# Design review: an antibody Fv against an SCP2 sterol-binding domain

The starting design is an antibody Fv set against an SCP2 sterol-binding domain-containing protein from Actinomycetota. All structures and binding effects described here are computed, and none is measured.

Target sequence: MDLQYIKHYIAALPAMAQPHQEKIRGRDGTIKLAVGEAGTYMVTLRDGVVATEEGDGSADVTVRMSPQDFTKLTNGTLNVLAAAALGRIRFEGDMSLLIQLRAAFEG

Starting design: VH: EVQLQQSGAELARPGASVKLSCKASGYSFTKAVIQWVKQRPGQGLEWIGAIIVNSDYTRYIQNFKGKATLTADKSSSTAYMQLSSLASEDSAVYYCARDRVTEDTSVMAYWGQGTSVTVSS VL: DIVMTQSPASLSMAIGEKVTIRCITSTDVKKNLNWYQQKPGEPPKLLISEATKLQPGVPSRFSSSGYGTDFVFTIENMLSEDVADYYCLQSDVFLSTFGGGTKLEIK

The predicted pose of the binder on its target:
Amino acid sequence: MDLQYIKHYIAALPAMAQPHQEKIRGRDGTIKLAVGEAGTYMVTLRDGVVATEEGDGSADVTVRMSPQDFTKLTNGTLNVLAAAALGRIRFEGDMSLLIQLRAAFEG
Amino acid sequence: EVQLQQSGAELARPGASVKLSCKASGYSFTKAVIQWVKQRPGQGLEWIGAIIVNSDYTRYIQNFKGKATLTADKSSSTAYMQLSSLASEDSAVYYCARDRVTEDTSVMAYWGQGTSVTVSS
Amino acid sequence: DIVMTQSPASLSMAIGEKVTIRCITSTDVKKNLNWYQQKPGEPPKLLISEATKLQPGVPSRFSSSGYGTDFVFTIENMLSEDVADYYCLQSDVFLSTFGGGTKLEIK
């Protein structure tokens, strides 16, 4: 697992989201992304703009996973349903925000 | 050996609700993913939604949002689907299915026998 | 929602002939495509998972290939017990979708 890769990937999310602003506009919120030893990150969606910051706070949805599973997620090899069923990924809060954000990047 | 036993046939009037059950056996229900599928007479399979039992997380296809509600009872190892505001197009066989889950896969592999729902005026 | 185009809708084949069924997805589903068989009065049966993985107890005359958006299911040397309806399914934690189905009959 490469902790530097994970930090760089999360820092790049704002730029990766820019082409998809119209798909995510109108659904604002804060996502807490806890990636084990790689750290905790706050991802903010506001008017189609994504911002990220390392840190902890209150969020509309919290996603917890290992650095290994996060890396699999970023390269498209993670089976999210299997991971969730086995308890490796945990979700708390309003999942609609995550579903919408994922659909914007995939589609 | 994973087995799913579904509840018996339902006869309902338009506007009513029904609650179908799907009792699971074989291994830990807390790790179950239970999915539901509709099939109208002579027609194809239509995916309804799924529930992840350990978190009660549910997901529905757009056509079934507001129509179907999925729940699970860990103490009885039973999944439920409630269908509301029944209409003639809800007359179908409804299947529950359980995923075979591994570290890297989750696939709908074990199926119940189906429950027939008939909505008559 | 991912659109699934399964073809043909029906197919009549003689015993011993090769059956070919195609499934095309509107977006890249990678290897996340399964094939099911359904005989009259029975629940569906999983034949192939992850595009190519034959399930235990399924005869080797069944196979499938594909990745991404274009998938092909094959029965070599059709037998009378292969008369059934066949469905592809894309599977994702957020949404699953069946193809329209293929009715396979004996010519």

Numbering is sequential along each chain. Binder residues carry a VH or VL label, and unlabelled residues belong to the target.

The Fv sits on a largely nonpolar helical stretch running from Val80 to Leu86. VH Val33, VH Ile52, VH Val101 and VH Ser106 pack along it, and VH Asn54 hydrogen-bonds to the backbone of Ala84 and Ala85. Nearby, VH Tyr57 rests on Met95 and the backbone of VH Glu103 hydrogen-bonds to Arg88. From CDR-L3, VL Val93 covers Val80 and Leu81, VL Phe94 meets Ile99 and Arg102, and VL Asp92 forms a salt bridge with Arg102.

Each design is compared with its parent sequence, the best one up to that point.

## VH I52L

The VH I52L variant is predicted to bind about as tightly as the parent sequence. In CDR-H2, the isoleucine packs against Leu81 and Ala84, and leucine extends this to Ala85. VH Val33 meanwhile loses Leu81, so the gain and loss may cancel. The mutation is not kept.

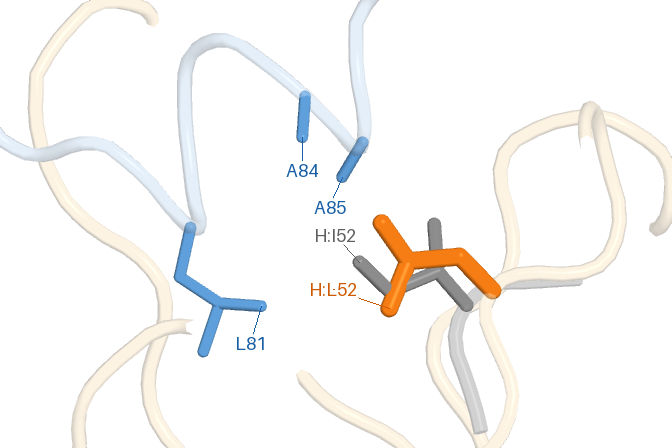
VH I52L beside Leu81, Ala84 and Ala85, with the old side chain in gray, the new one in orange and target residues in blue. The close-ups each come from a single predicted structure, whose polar contacts are dashed; some don't hold up in repeat predictions, and the text doesn't count them.

## VH D99S

Predicted binding under VH D99S is severely impaired. The aspartate, at the base of CDR-H3, only grazes Leu81, yet with serine the complex cannot be modelled with confidence. So slight a contact does not explain the loss; the carboxylate may help hold the loop in shape. VH Asp99 stays.

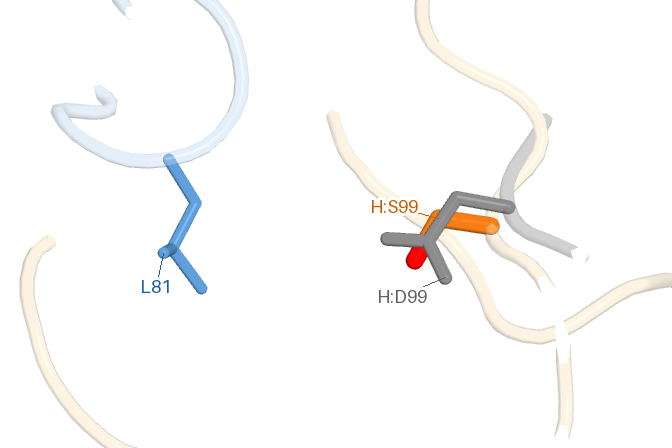
VH D99S shown with Leu81.

## VH N54L/VL D28F

With VH N54L/VL D28F, computed affinity is higher than that of the parent sequence. In CDR-H2, leucine gives up the asparagine's hydrogen bonds to the Ala84 and Ala85 backbone and lies lightly against Ala85, Leu86 and Gly87. In CDR-L1, phenylalanine packs on Gly107, where aspartate had no stable contact.

Nonpolar side chains may be cheaper to shield from water here, but neither mutation can be credited alone. Both are carried forward.

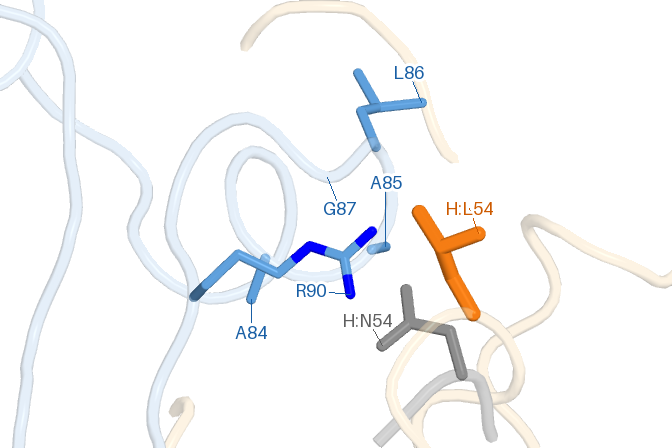
VH N54L near Ala84, Ala85, Leu86, Gly87 and Arg90.

## VH K31Q/T102W

As long as VH K31Q/T102W is included, the binder is expected to fall far short of the parent sequence. VH Lys31 in CDR-H1 brushes Ala85 and Leu86, while VH Thr102 in CDR-H3 brushes Ala82 and Leu86. The double mutant has no reliable placement on the target. Tryptophan may crowd the helix, or the lost charge may matter, and the two effects cannot be separated. Both mutations are dropped.

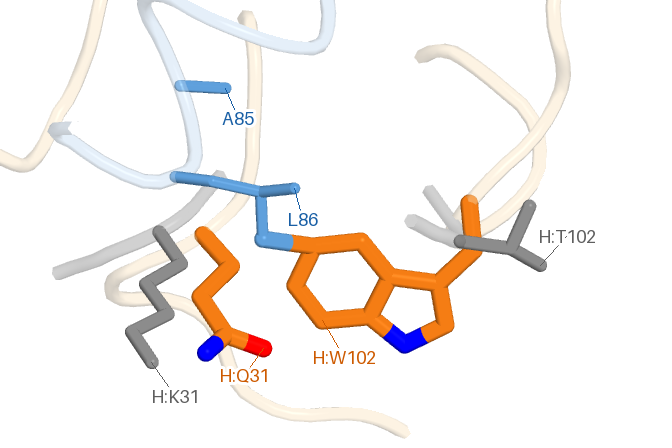
VH K31Q/T102W shown with Ala85 and Leu86.

## VL S91L

Once VL S91L is made, the modelled interaction is strengthened. The CDR-L3 serine hardly reaches Leu81, whereas leucine packs against it. VH Tyr57 also gains contact with Phe91. The larger, nonpolar side chain probably fills space beside Leu81 that serine leaves open. This design becomes the parent sequence.

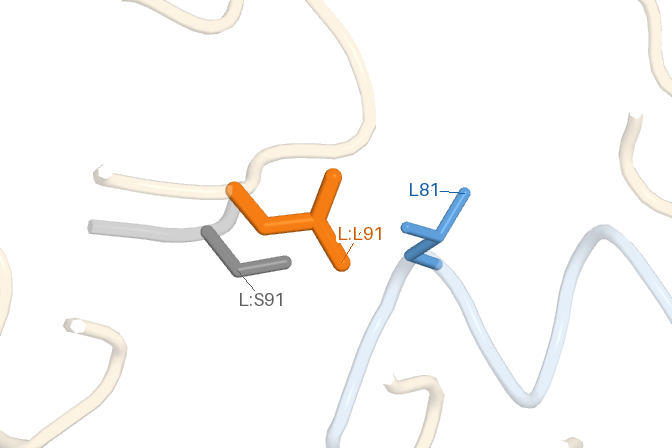
VL S91L beside Leu81.

## VL F28D/Q55E

The VL F28D/Q55E variant is predicted to bind about as well as the parent sequence. VL Phe28 packs on Glu106 in this parent, and the restored aspartate only skims it. VL position 55, in CDR-L2, makes no lasting contact as either residue. Elsewhere, VL Lys30 gains packing on Gly76 and VH Asp104 loses a backbone hydrogen bond to Asn79.

The phenylalanine appears dispensable, which hints that VH N54L mattered more in the earlier pair, though VL Q55E clouds the comparison. Neither mutation is kept.

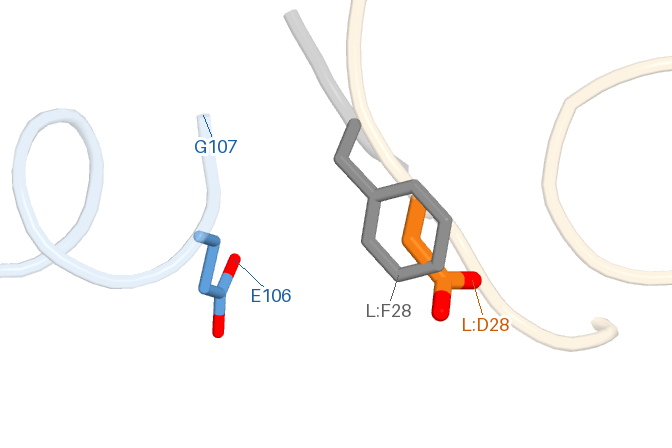
VL F28D near Glu106 and Gly107.

## VH Y57D

Binding under VH Y57D is predicted to be badly impaired. The CDR-H2 tyrosine lies against Phe91 and Met95, and aspartate yields no dependable binding geometry. An aromatic ring suits those nonpolar side chains, while a short carboxylate probably covers them poorly and is costly to strip of water. VH Tyr57 stays.

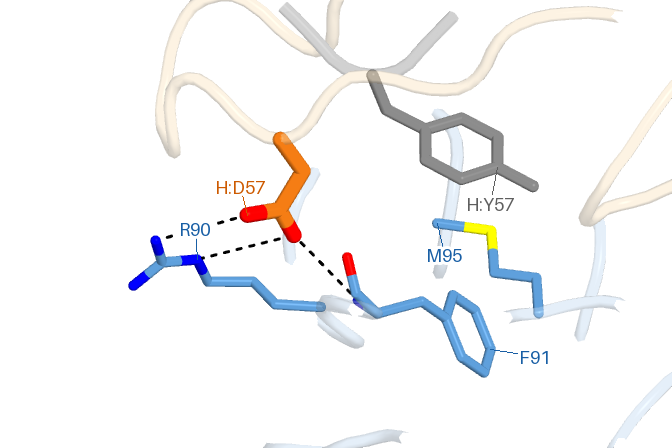
VH Y57D shown with Arg90, Phe91 and Met95.

## VH D99K

For VH D99K, computed affinity is far lower than for the parent sequence. The aspartate's only target contact is still a glancing one with Leu81, and lysine leaves the complex without a trustworthy model. Both a small neutral residue and a long positive one are poorly tolerated, which suggests a need for the aspartate itself. The parent sequence is unchanged.

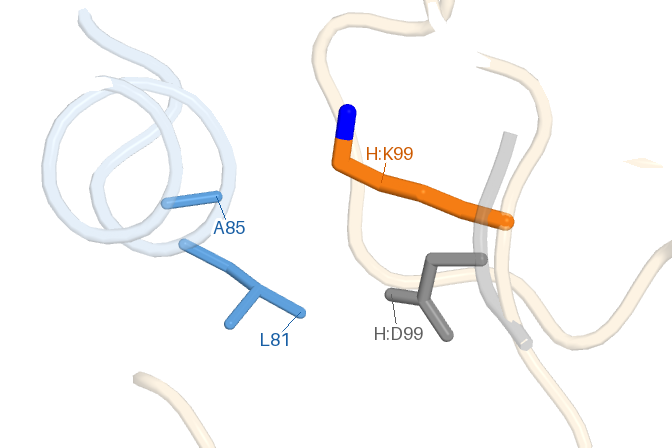
VH D99K, laid onto the earlier design's pose, with Leu81 and Ala85.

## VH K31L/D99L

With VH K31L/D99L included, the binder is expected to underperform the parent sequence by a wide margin. VH Leu31 keeps only a faint contact with Ala85, while VH Leu99 packs on Leu81 more fully than aspartate does. VH Ser106 gains a hydrogen bond to Asn79, but VH Ile52 loses Ala85 and VH Tyr57 loses Phe91.

Added packing on Leu81 is evidently not enough. The result fits a structural role for VH Asp99, although VH K31L may share the blame. Both mutations are dropped.

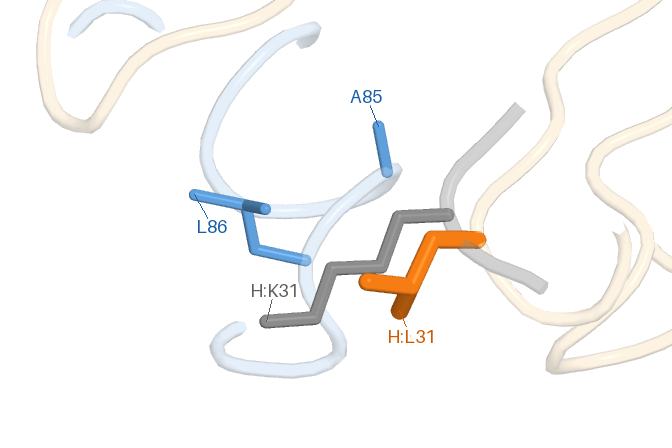
VH K31L beside Ala85 and Leu86.

## VL F94L

Once VL F94L is made, the predicted interaction is weakened. In this parent, the CDR-L3 phenylalanine spans Phe91, Met95, Leu98, Ile99 and Arg102. Leucine holds only Met95 of that patch and picks up Leu81.

The surrounding contacts shift too. VH Val33 and VH Ile52 gain Leu81 and VH Lys31 gains Leu86, while VL Leu91 loses Leu81 and VH Ile52 loses Ala85. These gains apparently cannot replace the broad coverage of the ring, so VL Phe94 stays.

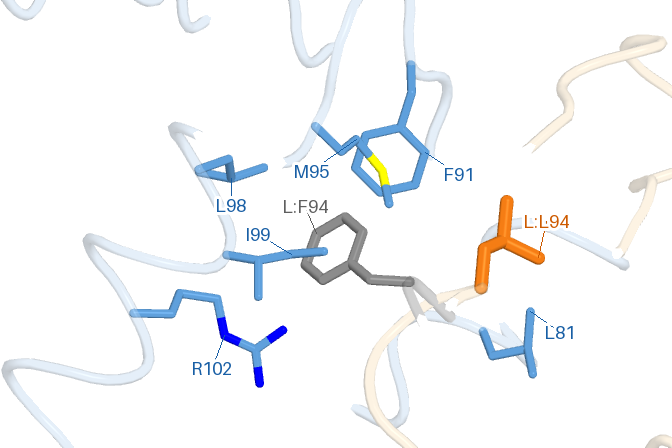
VL F94L among Leu81, Phe91, Met95, Leu98, Ile99 and Arg102.

## VH E103D

The VH E103D variant is modelled as binding about as tightly as the parent sequence. Both residues hydrogen-bond to Arg88 through the CDR-H3 backbone, which probably explains why a shorter side chain of the same charge makes little difference. VH Glu103 is retained.

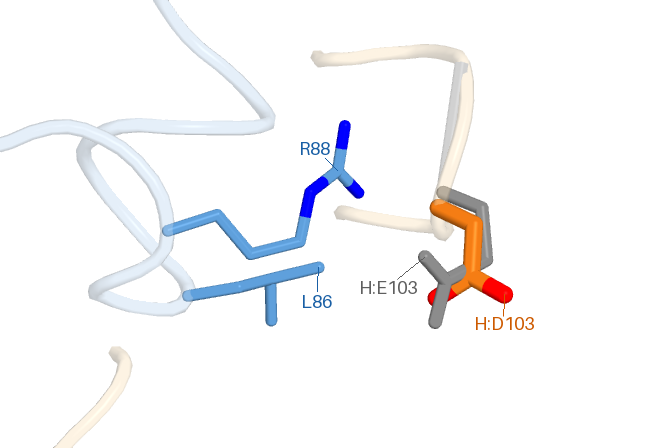
VH E103D near Leu86 and Arg88.

## VL F28K

Predicted binding under VL F28K is preserved. Phenylalanine packs on Glu106, whereas lysine makes only marginal contact and forms no salt bridge despite its opposite charge. Aromatic, acidic and basic residues have all given similar results here, suggesting that this edge of the interface contributes little. VL Phe28 remains.

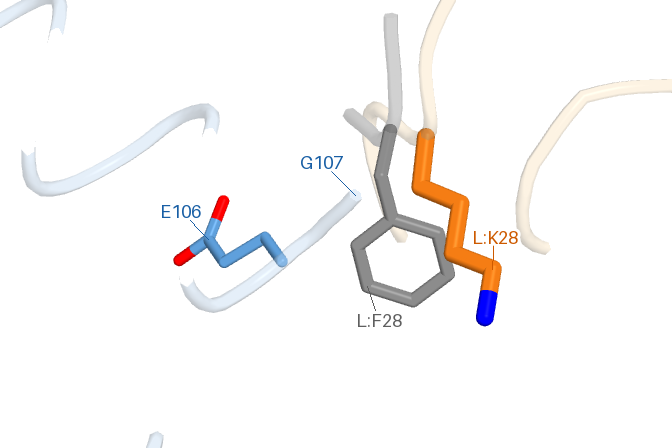
VL F28K near Glu106 and Gly107.

## VH I52L on the current parent sequence

With VH I52L, computed affinity is higher than that of the parent sequence. Here the isoleucine packs on Ala84 and Ala85 but misses Leu81, and leucine reaches all of them. VH Lys31 gains packing on Leu86, while VH Asp104 loses its backbone hydrogen bond to Asn79.

The same mutation is neutral in the starting design, where isoleucine already contacts Leu81. The intervening mutations seem to have shifted the fit so that leucine now supplies something missing. It is carried forward.

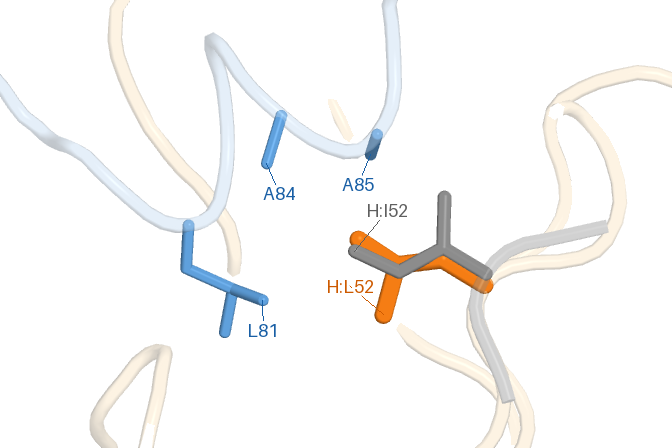
VH I52L beside Leu81, Ala84 and Ala85.

## VH V101P

A binder carrying VH V101P is expected to fare far worse than the parent sequence. The CDR-H3 valine packs against Ala82, Ala85 and Leu86, and proline gives no convincing model of the complex. Proline is also nonpolar, but it restricts the backbone and removes an amide hydrogen, so it may bend the loop away from the helix. VH Val101 stays.

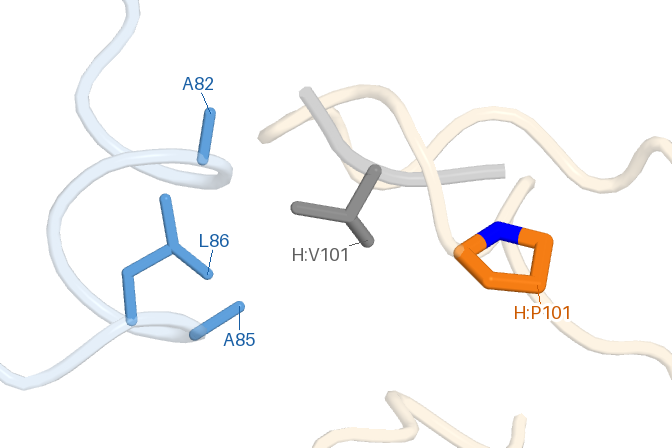
VH V101P, laid onto the earlier design's pose, with Ala82, Ala85 and Leu86.

## VL K53T

Once VL K53T is made, the modelled interaction stays much as in the parent sequence. Neither lysine nor threonine at this CDR-L2 position engages the target consistently. VL Lys30 loses a hydrogen bond to the Gly76 backbone, at no evident cost. The mutation is not kept.

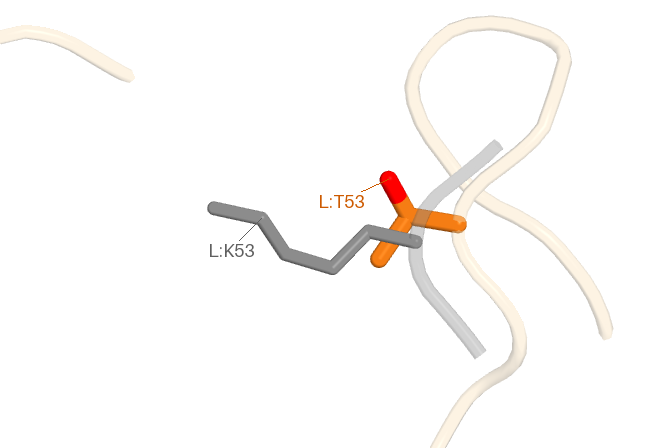
VL K53T, with no target residue close enough to be drawn.

## VL L95I

The VL L95I variant is predicted to bind about as tightly as the parent sequence. Although it follows VL Phe94 in CDR-L3, this position makes no persistent target contact with either side chain. The swap between similar residues probably leaves the loop undisturbed. VL Leu95 is retained.

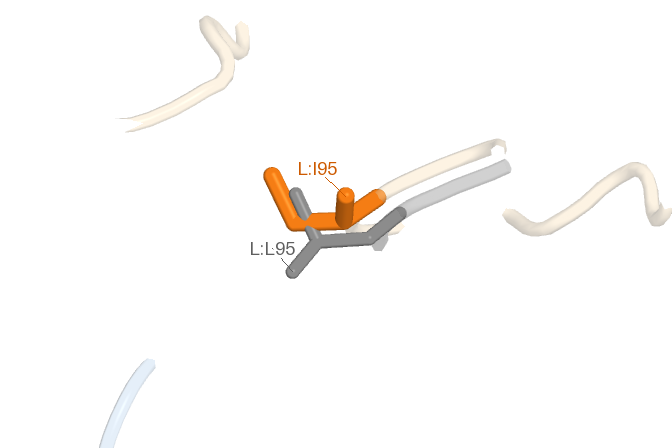
VL L95I, with no target residue near enough to be shown.

## VH V33E

Predicted binding under VH V33E is severely impaired. The CDR-H1 valine packs on Ala85, and with glutamate the Fv cannot be placed with confidence. A longer, charged side chain is probably hard to accommodate beside Ala85 and Leu81, whose side chains offer it no polar partner. VH Val33 stays.

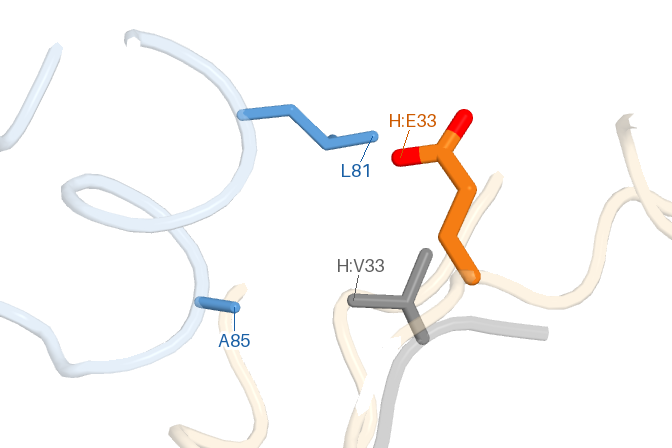
VH V33E beside Leu81 and Ala85.

## The best design

The best design combines VH I52L/N54L with VL D28F/S91L. It is predicted to bind far better than the starting design, and its interface is modelled with confidence.

Final design: VH: EVQLQQSGAELARPGASVKLSCKASGYSFTKAVIQWVKQRPGQGLEWIGAILVLSDYTRYIQNFKGKATLTADKSSSTAYMQLSSLASEDSAVYYCARDRVTEDTSVMAYWGQGTSVTVSS VL: DIVMTQSPASLSMAIGEKVTIRCITSTFVKKNLNWYQQKPGEPPKLLISEATKLQPGVPSRFSSSGYGTDFVFTIENMLSEDVADYYCLQLDVFLSTFGGGTKLEIK

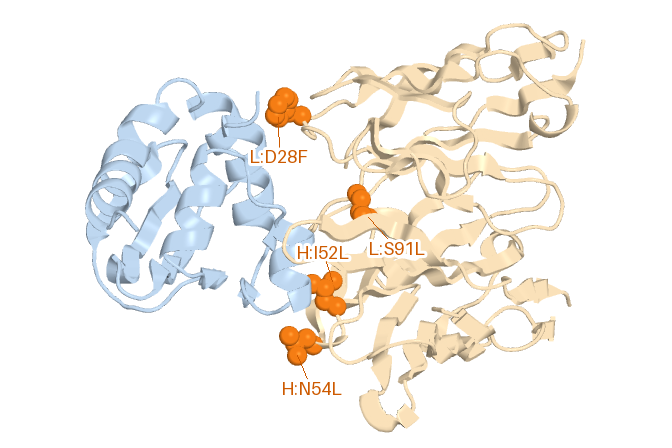
The whole final complex, with the target in pale blue, the binder in pale orange and side chains that differ from the start as orange spheres.

## What the predictions favor on this target

The predictions favor close aliphatic packing along the helix from Val80 to Leu86, especially around Leu81 and Ala85. Leucine suits VL 91 and, with the other retained mutations present, VH 52. Valine serves at VH 33 and VH 101. Leucine at VH 54 belongs to an improved design, though it is never tested alone.

The adjoining patch of Phe91, Met95, Leu98 and Ile99 appears to want aromatic rings, supplied by VH Tyr57 and VL Phe94. VH Asp99 is worth keeping despite its minimal contact, since every design that replaces it is predicted to bind far worse. The best design also retains VL Val93 and VH Ser106 on the helix and the salt bridge from VL Asp92 to Arg102, none of which is tested by mutation.

The models tolerate the changes tried at VL 28, VL 53, VL 55, VL 95 and VH 103, with no gain from the alternatives to the final residues. They disfavor acidic side chains against the nonpolar surface at VH 33 and VH 57, proline at VH 101, leucine in place of the ring at VL 94, and the VH K31Q/T102W pair.